The target is a bacterial pyridoxal phosphate homeostasis protein: MATSELTARLQSLHERVELAASRVGRSASDVTVVAVVKTVPVPLIEEAIEAGITHIGENRVQEASQKFESIGRKVTWHMVGHLQRNKVKRALEIFDVIQSVDSVRLARAISERALATQRVADVFLEVNTSGEETKYGFRPGELCAAAEQICQLDGLRVRGLMTVGPFVEDAEEVRRSFVLLRGLRDKISALGLTNVETNVLSMGMTSDFEVAIEEGATMIRVGTAIFGARQ

The starting design is an 82-residue minibinder: MTPEEQAAAAQEVKDIWLEDLFLTFEEQGGPQPSKSTREEFVDEMKAFGFTFEEAKALYDEVFAEALREWEAEERRRGRLPR

This is the structural model for those sequences.
């Protein structure tokens, strides 16, 4: 039963990605799907992997650590939740990509830890495109200066940008947030910084990934669209 | 889904998210709102037939309860004033 429902949801998700991409002359192959697995039990994650999922996302290092014992490196692991500096060591042992770098201080901590273990960490810079007064995400106006500082760090490589977008029902307000991130990608690209690539735009979740794809998302992060209601 | 089935599903989801929020507050060292957590909760409740506004209200209830539990635990551990 659960296997059949998950497969149907994945088929529906793929069709929706294809449709959204085609509306703007893109291909579904231009979009990476990250399956967000917070609160999802390991057996269901393994069913998703068997059905073709190759990227998973987690919000908490401790939950990811427990799942990593069973799943291992069968997939590409993404840290998509807020990462505190004191969790960096463990995060680097689990995650292939940290999408949630939102301060130069965190970037330095990641770089120092990665270098201590002779690694280079792949990261995205998280931007607060909604204007909320929360603590997460670089403000748009500070991103270029932050990127100039971060490009000097030898222990990491910026591969793209990430945003969550506003917590609203209005699709056009959400669209404006994604347009802003794309514009910031273009500004950063124009700086020509070493160690900073702008290939990835990680934006769009279950309720708005179609809009995100229309605005150029190369990576979407979906949970409920794949796994349904939590149990 | 009947209203009774909707209510039962909602309670089960609230219990799961209460635990998740508590653990999130512990990991991040504070009860900062998470935009992605709010969106995921609302998406799930909308799948059960709740409106956006109803789902937001349910989230606020669960958040408030998780906050009370987290603060009580922090006081017990001596990390907040009693």
């Amino acid at each position: 039963m659960a296997t059949s429902e998950l497969t149907a949801r994945l088929q529906s998700l793929h069709e929706r990605v294809e449709l959204a991409a085609s509306r703007v002359g893109r291909s579904a192959s231009d979009v990476t799907v990250v399956a967000v697995v917070k609160t999802v039990p390991v057996p269901l994650i393994e069913e998703a992997i068997e059905a073709g999922i190759t990227h998973i996302g987690e919000n908490r290092v401790q939950e990811a650590s427990q799942k990593f014992e069973s799943i291992g490196r069968k997939v590409t692991w993404h840290m998509v939740g807020h990462l505190q500096r004191n969790k960096v060591k463990r995060a680097l042992e689990i995650f292939d990509v940290i999408q949630s770098v939102d301060s130069v201080r965190l970037a330095r901590a990641i770089s120092e830890r990665a270098l201590a273990t002779q690694r280079v960490a792949d990261v995205f810079l998280e931007v607060n495109t909604s204007g909320e007064e929360t603590k997460y995400g670089f403000r748009p106006g500070e991103l270029c200066a932050a990127a100039e500082q971060i490009c000097q760090l030898d222990g990491l490589r910026v591969r793209g940008l990430m945003t969550v977008g506003p917590f609203v029902e209005d699709a056009e307000e959400v669209r404006r947030s994604f347009v802003l991130l794309r514009g910031l990608r273009d500004k950063i690209s124009a700086l020509g910084l070493t160690n900073v690539e702008t290939n990835v735009l990680s934006m769009g979740m279950t309720s708005d990934f179609e809009v995100a794809i229309e605005e150029g998302a190369t990576m979407i992060r979906v949970g409920t669209a794949i796994f349904g209601a939590r149990q | 889904m009947t209203p009774e089935e909707q209510a039962a599903a909602a309670q089960e989801v609230k219990d799961i998210w209460l635990e998740d929020l508590f653990l999130t507050f512990e990991e991040q060292g504070g009860p900062q709102p998470s935009k992605s957590t709010r969106e995921e909760f609302v998406d799930e409740m909308k799948a059960f037939g709740f409106t956006f506004e109803e789902a937001k209200a349910l989230y606020d209830e669960v958040f408030a309860e998780a906050l009370r539990e987290w603060e009580a635990e922090e006081r017990r551990r001596g990390r907040l004033p009693r």

The site is mostly loops. The binder's first helix meets the target's basic K38, R60 and R230, its second runs past target M205 and A229, and its second and third both touch target F167. All structures and changes in binding described here are computed, not measured.

Round 1 makes the substitution I16T in the first helix, a large predicted loss. The isoleucine rests against target T39 and R230, whereas the variant cannot be placed reliably. Threonine is smaller and more polar, so it probably gives up useful nonpolar contact. The starting design remains the parent, the best version so far.

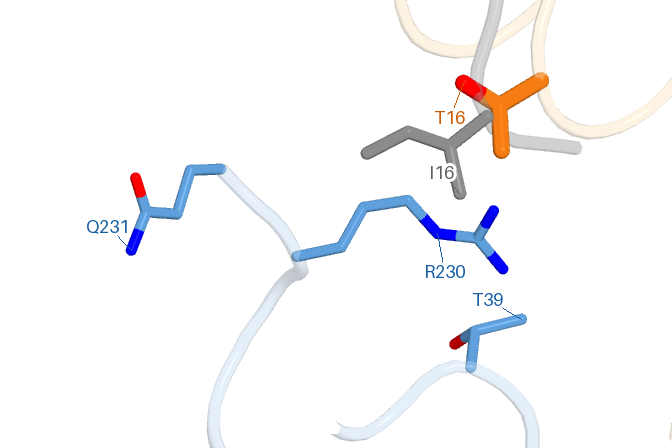
I16T near target T39, R230 and Q231, with the old side chain gray, the new one orange and target residues blue. Throughout, dashed lines are the polar contacts of just the one model drawn; the text follows the consensus of the predictions, so the two can differ.

Round 2 tries E44K in the second helix, and predicted affinity decreases. The glutamate touches target A229 and forms a salt bridge and a backbone hydrogen bond with target R230. The variant's pose is uncertain, but a lysine beside that arginine would plausibly turn attraction into repulsion.

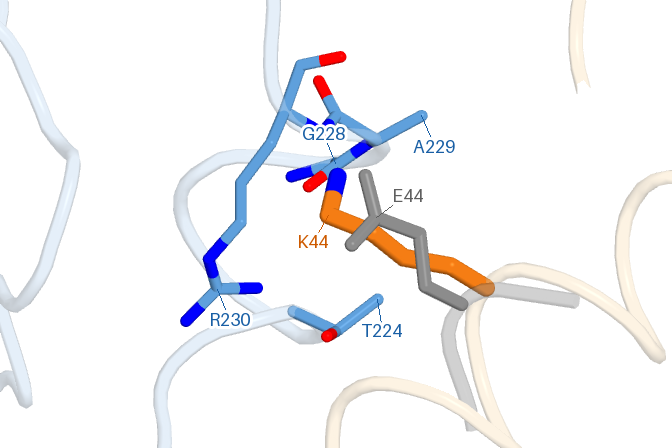
E44K, overlaid on the parent's pose, with target T224, G228, A229 and R230.

Round 3 pairs D20E with E40D and leaves predicted binding about the same. Binder position 20 keeps its salt bridge to target R60 but loses the one to K38, while position 40 switches from target R230 to K38. Both side chains stay acidic, so the rearranged pairings may balance out.

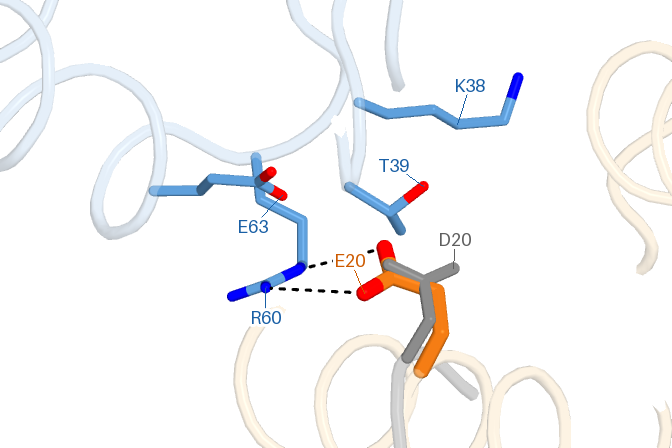
D20E among target K38, T39, R60 and E63.

Round 4 introduces E12R in the first helix, for a large predicted gain. The glutamate only grazes target Q231, and the arginine has no lasting partner on the target. Elsewhere, binder E44 gains contact with target T224 and binder S36 leaves target M205. These small shifts do not explain the result. The variant becomes the parent.

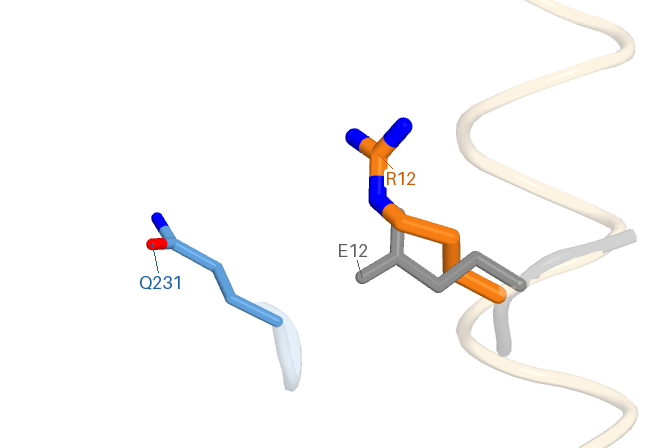
E12R with target Q231.

In round 5, W17F is predicted to weaken binding. The tryptophan reaches from the first helix across target K38, T39 and R230, while phenylalanine touches only R230. The smaller ring seems to cover too little, despite a new hydrogen bond from binder T24 to target R60.

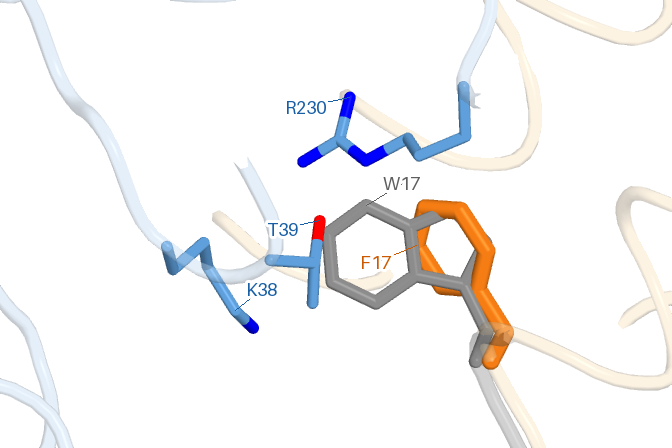
W17F beside target K38, T39 and R230.

Round 6 combines R38K and E44Y, and predicted affinity is much lower. At binder position 38, lysine still touches target F167 but lacks arginine's salt bridge to target E132. The tyrosine trades the bridge with target R230 for a hydrogen bond to target T39. Losing those charge pairs is a plausible cause, though the two effects cannot be separated.

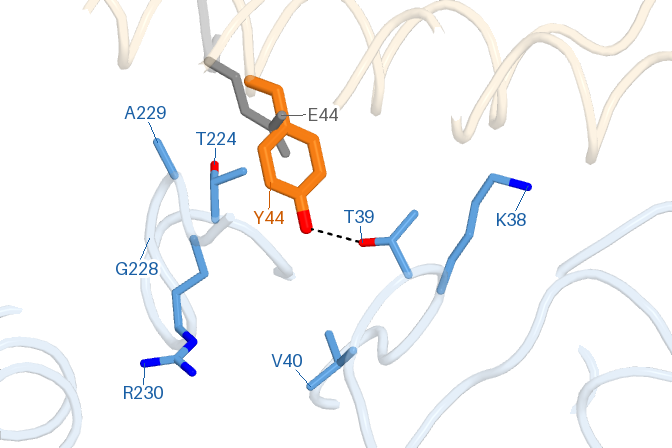
E44Y with target residues including T39, T224, A229 and R230.

Round 7 brings E39I together with E44N, and the predicted effect is strongly positive. Isoleucine keeps the glutamate's contacts with target F167 and M205 while removing a negative charge near target D208, which should suit this greasy patch. Asparagine gives up the salt bridge to target R230 and hydrogen bonds to its backbone instead. Neither substitution can be credited alone, and both join E12R in the parent.

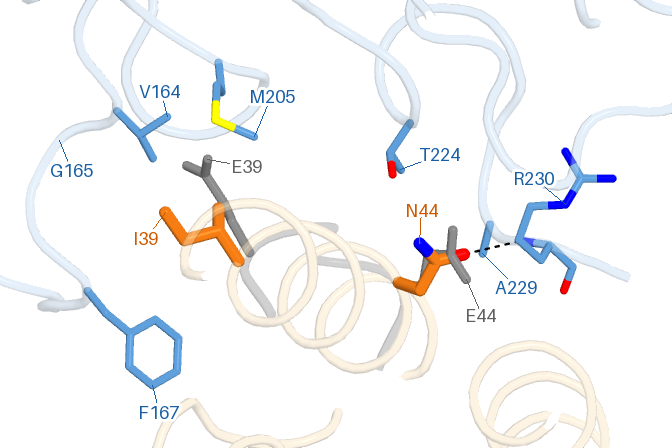
E39I and E44N with target residues including F167, M205, A229 and R230.

Round 8 tests R38S with F52Y, a predicted loss. Serine still touches target F167. In the third helix, tyrosine keeps the ring's contacts with target F167, V168 and E169 and adds a hydrogen bond to the F167 backbone. The contacts show no obvious cost, although serine offers much less surface than arginine.

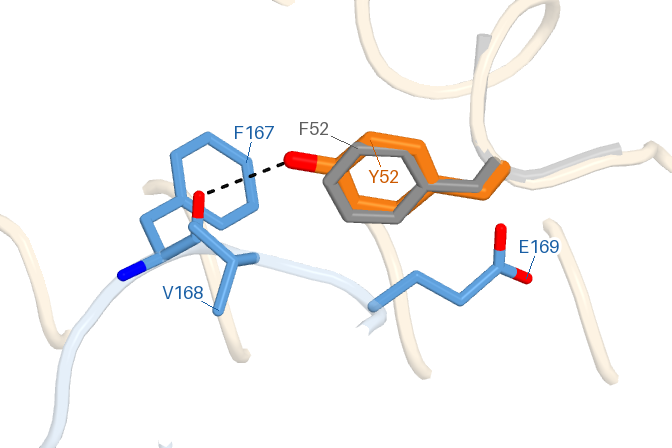
F52Y against target F167, V168 and E169.

With E40K and N44V in round 9, predicted affinity decreases sharply. In the parent, binder E40 forms a salt bridge with target K38, and binder N44 hydrogen bonds to the target's R230 backbone. No dependable pose emerges for the variant. Lysine reverses a charge and valine's side chain cannot hydrogen bond, so either or both could be responsible.

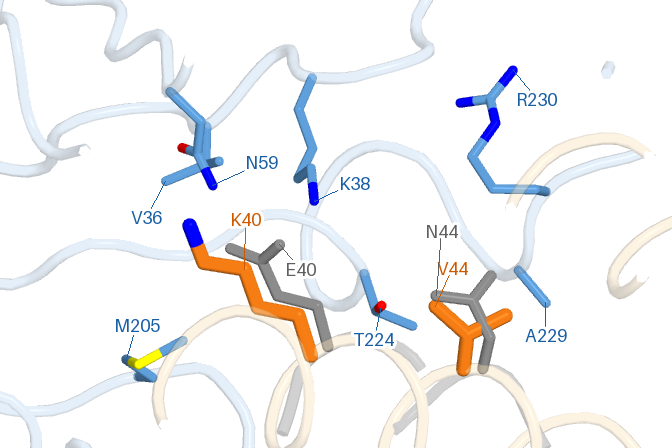
E40K and N44V, overlaid on the parent's pose, near target K38, M205, A229 and R230.

Round 10 makes D20Y, with little change in predicted affinity. The aspartate's salt bridges to target K38 and R60 give way to a ring lying against the same residues. New bridges from binder E27 to target R60 and binder E40 to target R230 may help compensate. The parent keeps D20.

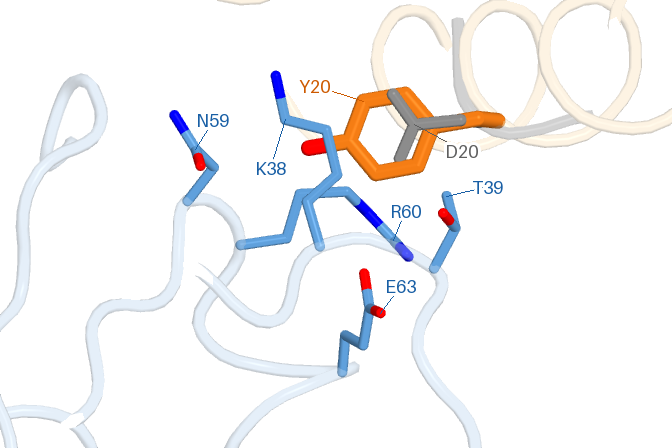
D20Y among target K38, T39, N59, R60 and E63.

In round 11, F48L in the second helix is predicted to strengthen binding. Both side chains sit against target A229, so the direct contact does not explain it. Leucine may let the binder settle differently: its I16 now reaches target R230 and Q231, and its E27 pairs with target R60, though some other contacts disappear. F48L is carried forward.

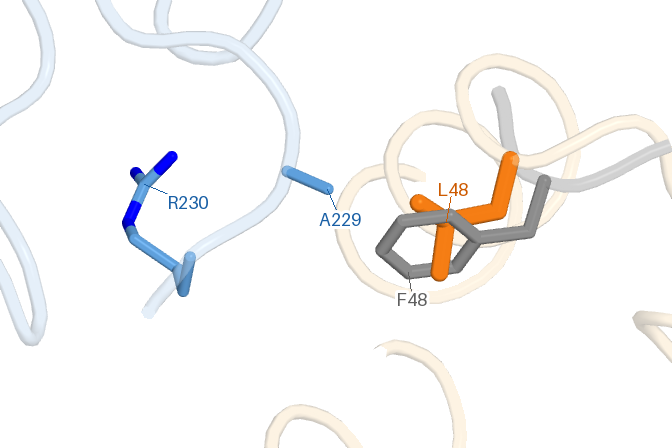
F48L beside target A229 and R230.

Round 12 tries L23Y in the first helix, and the predicted effect is neutral. Leucine lies against target R60, whereas tyrosine hardly meets it, and binder E27 loses its salt bridge to that arginine. Binder Q32 gains contact with target Y136. Close packing at position 23 appears dispensable, and the parent is unchanged.

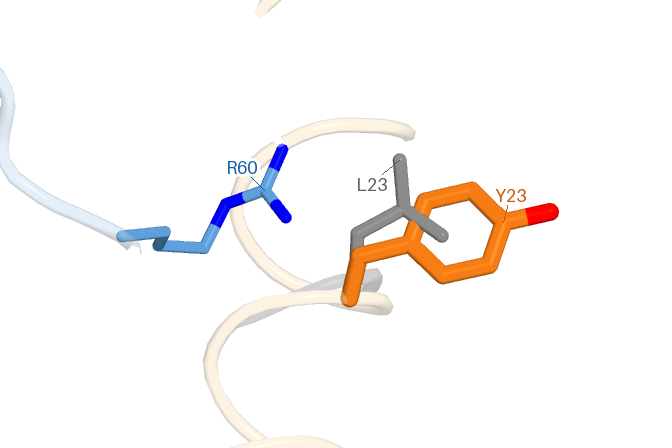
L23Y with target R60.

Round 13 pairs I16V with D43F, and predicted affinity is lower. The shorter valine keeps target T39 and R230 but no longer reaches Q231. Phenylalanine adds target S207 to the aspartate's contacts with T206 and T224, while its binder neighbor N44 loses the hydrogen bond to the target's R230 backbone. The cost could come from less bulk at 16, more bulk at 43, or both.

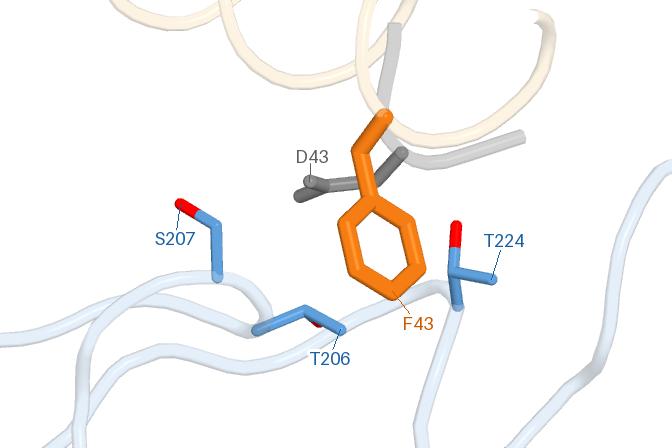
D43F near target T206, S207 and T224.

Round 14 makes N44Q, and predicted binding holds about steady. Glutamine preserves the hydrogen bonds to target T224 and the R230 backbone, and adds one to the backbone of target G228. Either amide seems to fit, and the extra bond brings no clear benefit. The parent keeps N44.

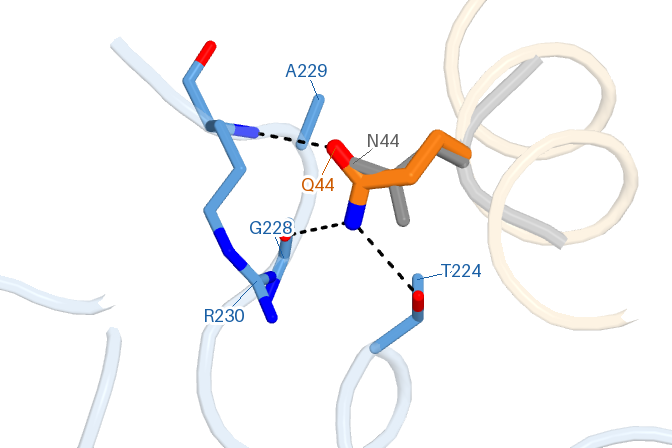
N44Q with target T224, G228, A229 and R230.

Round 15 tests F52Y alone, and predicted affinity is essentially unchanged. Tyrosine again hydrogen bonds to the backbone of target F167, but here loses contact with target V168. This points to R38S as the likely cause of the loss in round 8, although that parent lacked F48L.

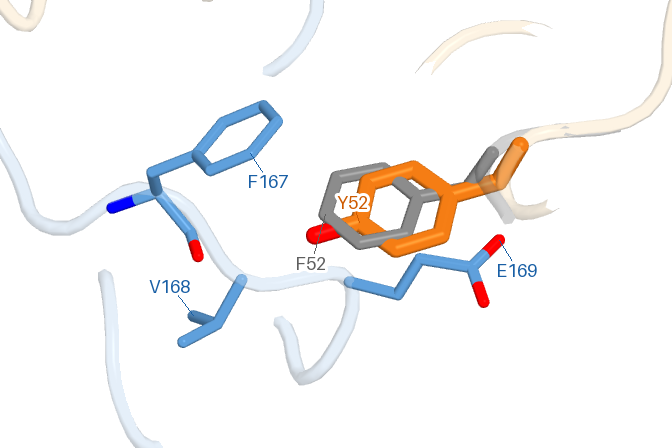
F52Y alongside target F167, V168 and E169.

The best design overall comes from round 11 and carries E12R, E39I, E44N and F48L, a large predicted gain over the start: MTPEEQAAAAQRVKDIWLEDLFLTFEEQGGPQPSKSTRIEFVDNMKALGFTFEEAKALYDEVFAEALREWEAEERRRGRLPR

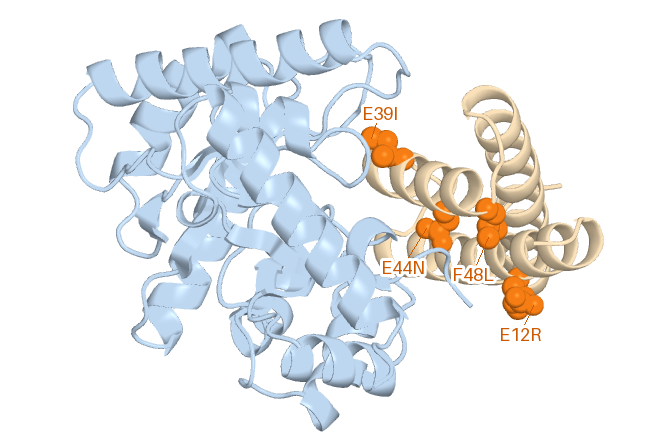
The whole final complex, with the target pale blue, the binder pale orange and side chains that differ from the start as orange spheres.

The predictions favor a binder with substantial nonpolar side chains against target T39 and R230: isoleucine at 16 and tryptophan at 17. Acids at binder positions 20, 27 and 40 complement the target's basic residues, though 20 also accepts tyrosine. Around target F167 and M205, the favored arrangement has isoleucine at 39, an aromatic ring at 52 and probably arginine at 38. Near target A229, it has asparagine or glutamine at 44 and leucine rather than phenylalanine at 48. The gain from E39I and E44N is seen only as a pair, and arginine at 12 is strongly favored without an evident contact.

The predictions argue against threonine at 16, a smaller ring at 17 and lysine at 44. Less certainly, since these come from paired substitutions, they disfavor replacing the binder's R38, reversing the charge at 40, and putting phenylalanine at 43 or tyrosine or valine at 44.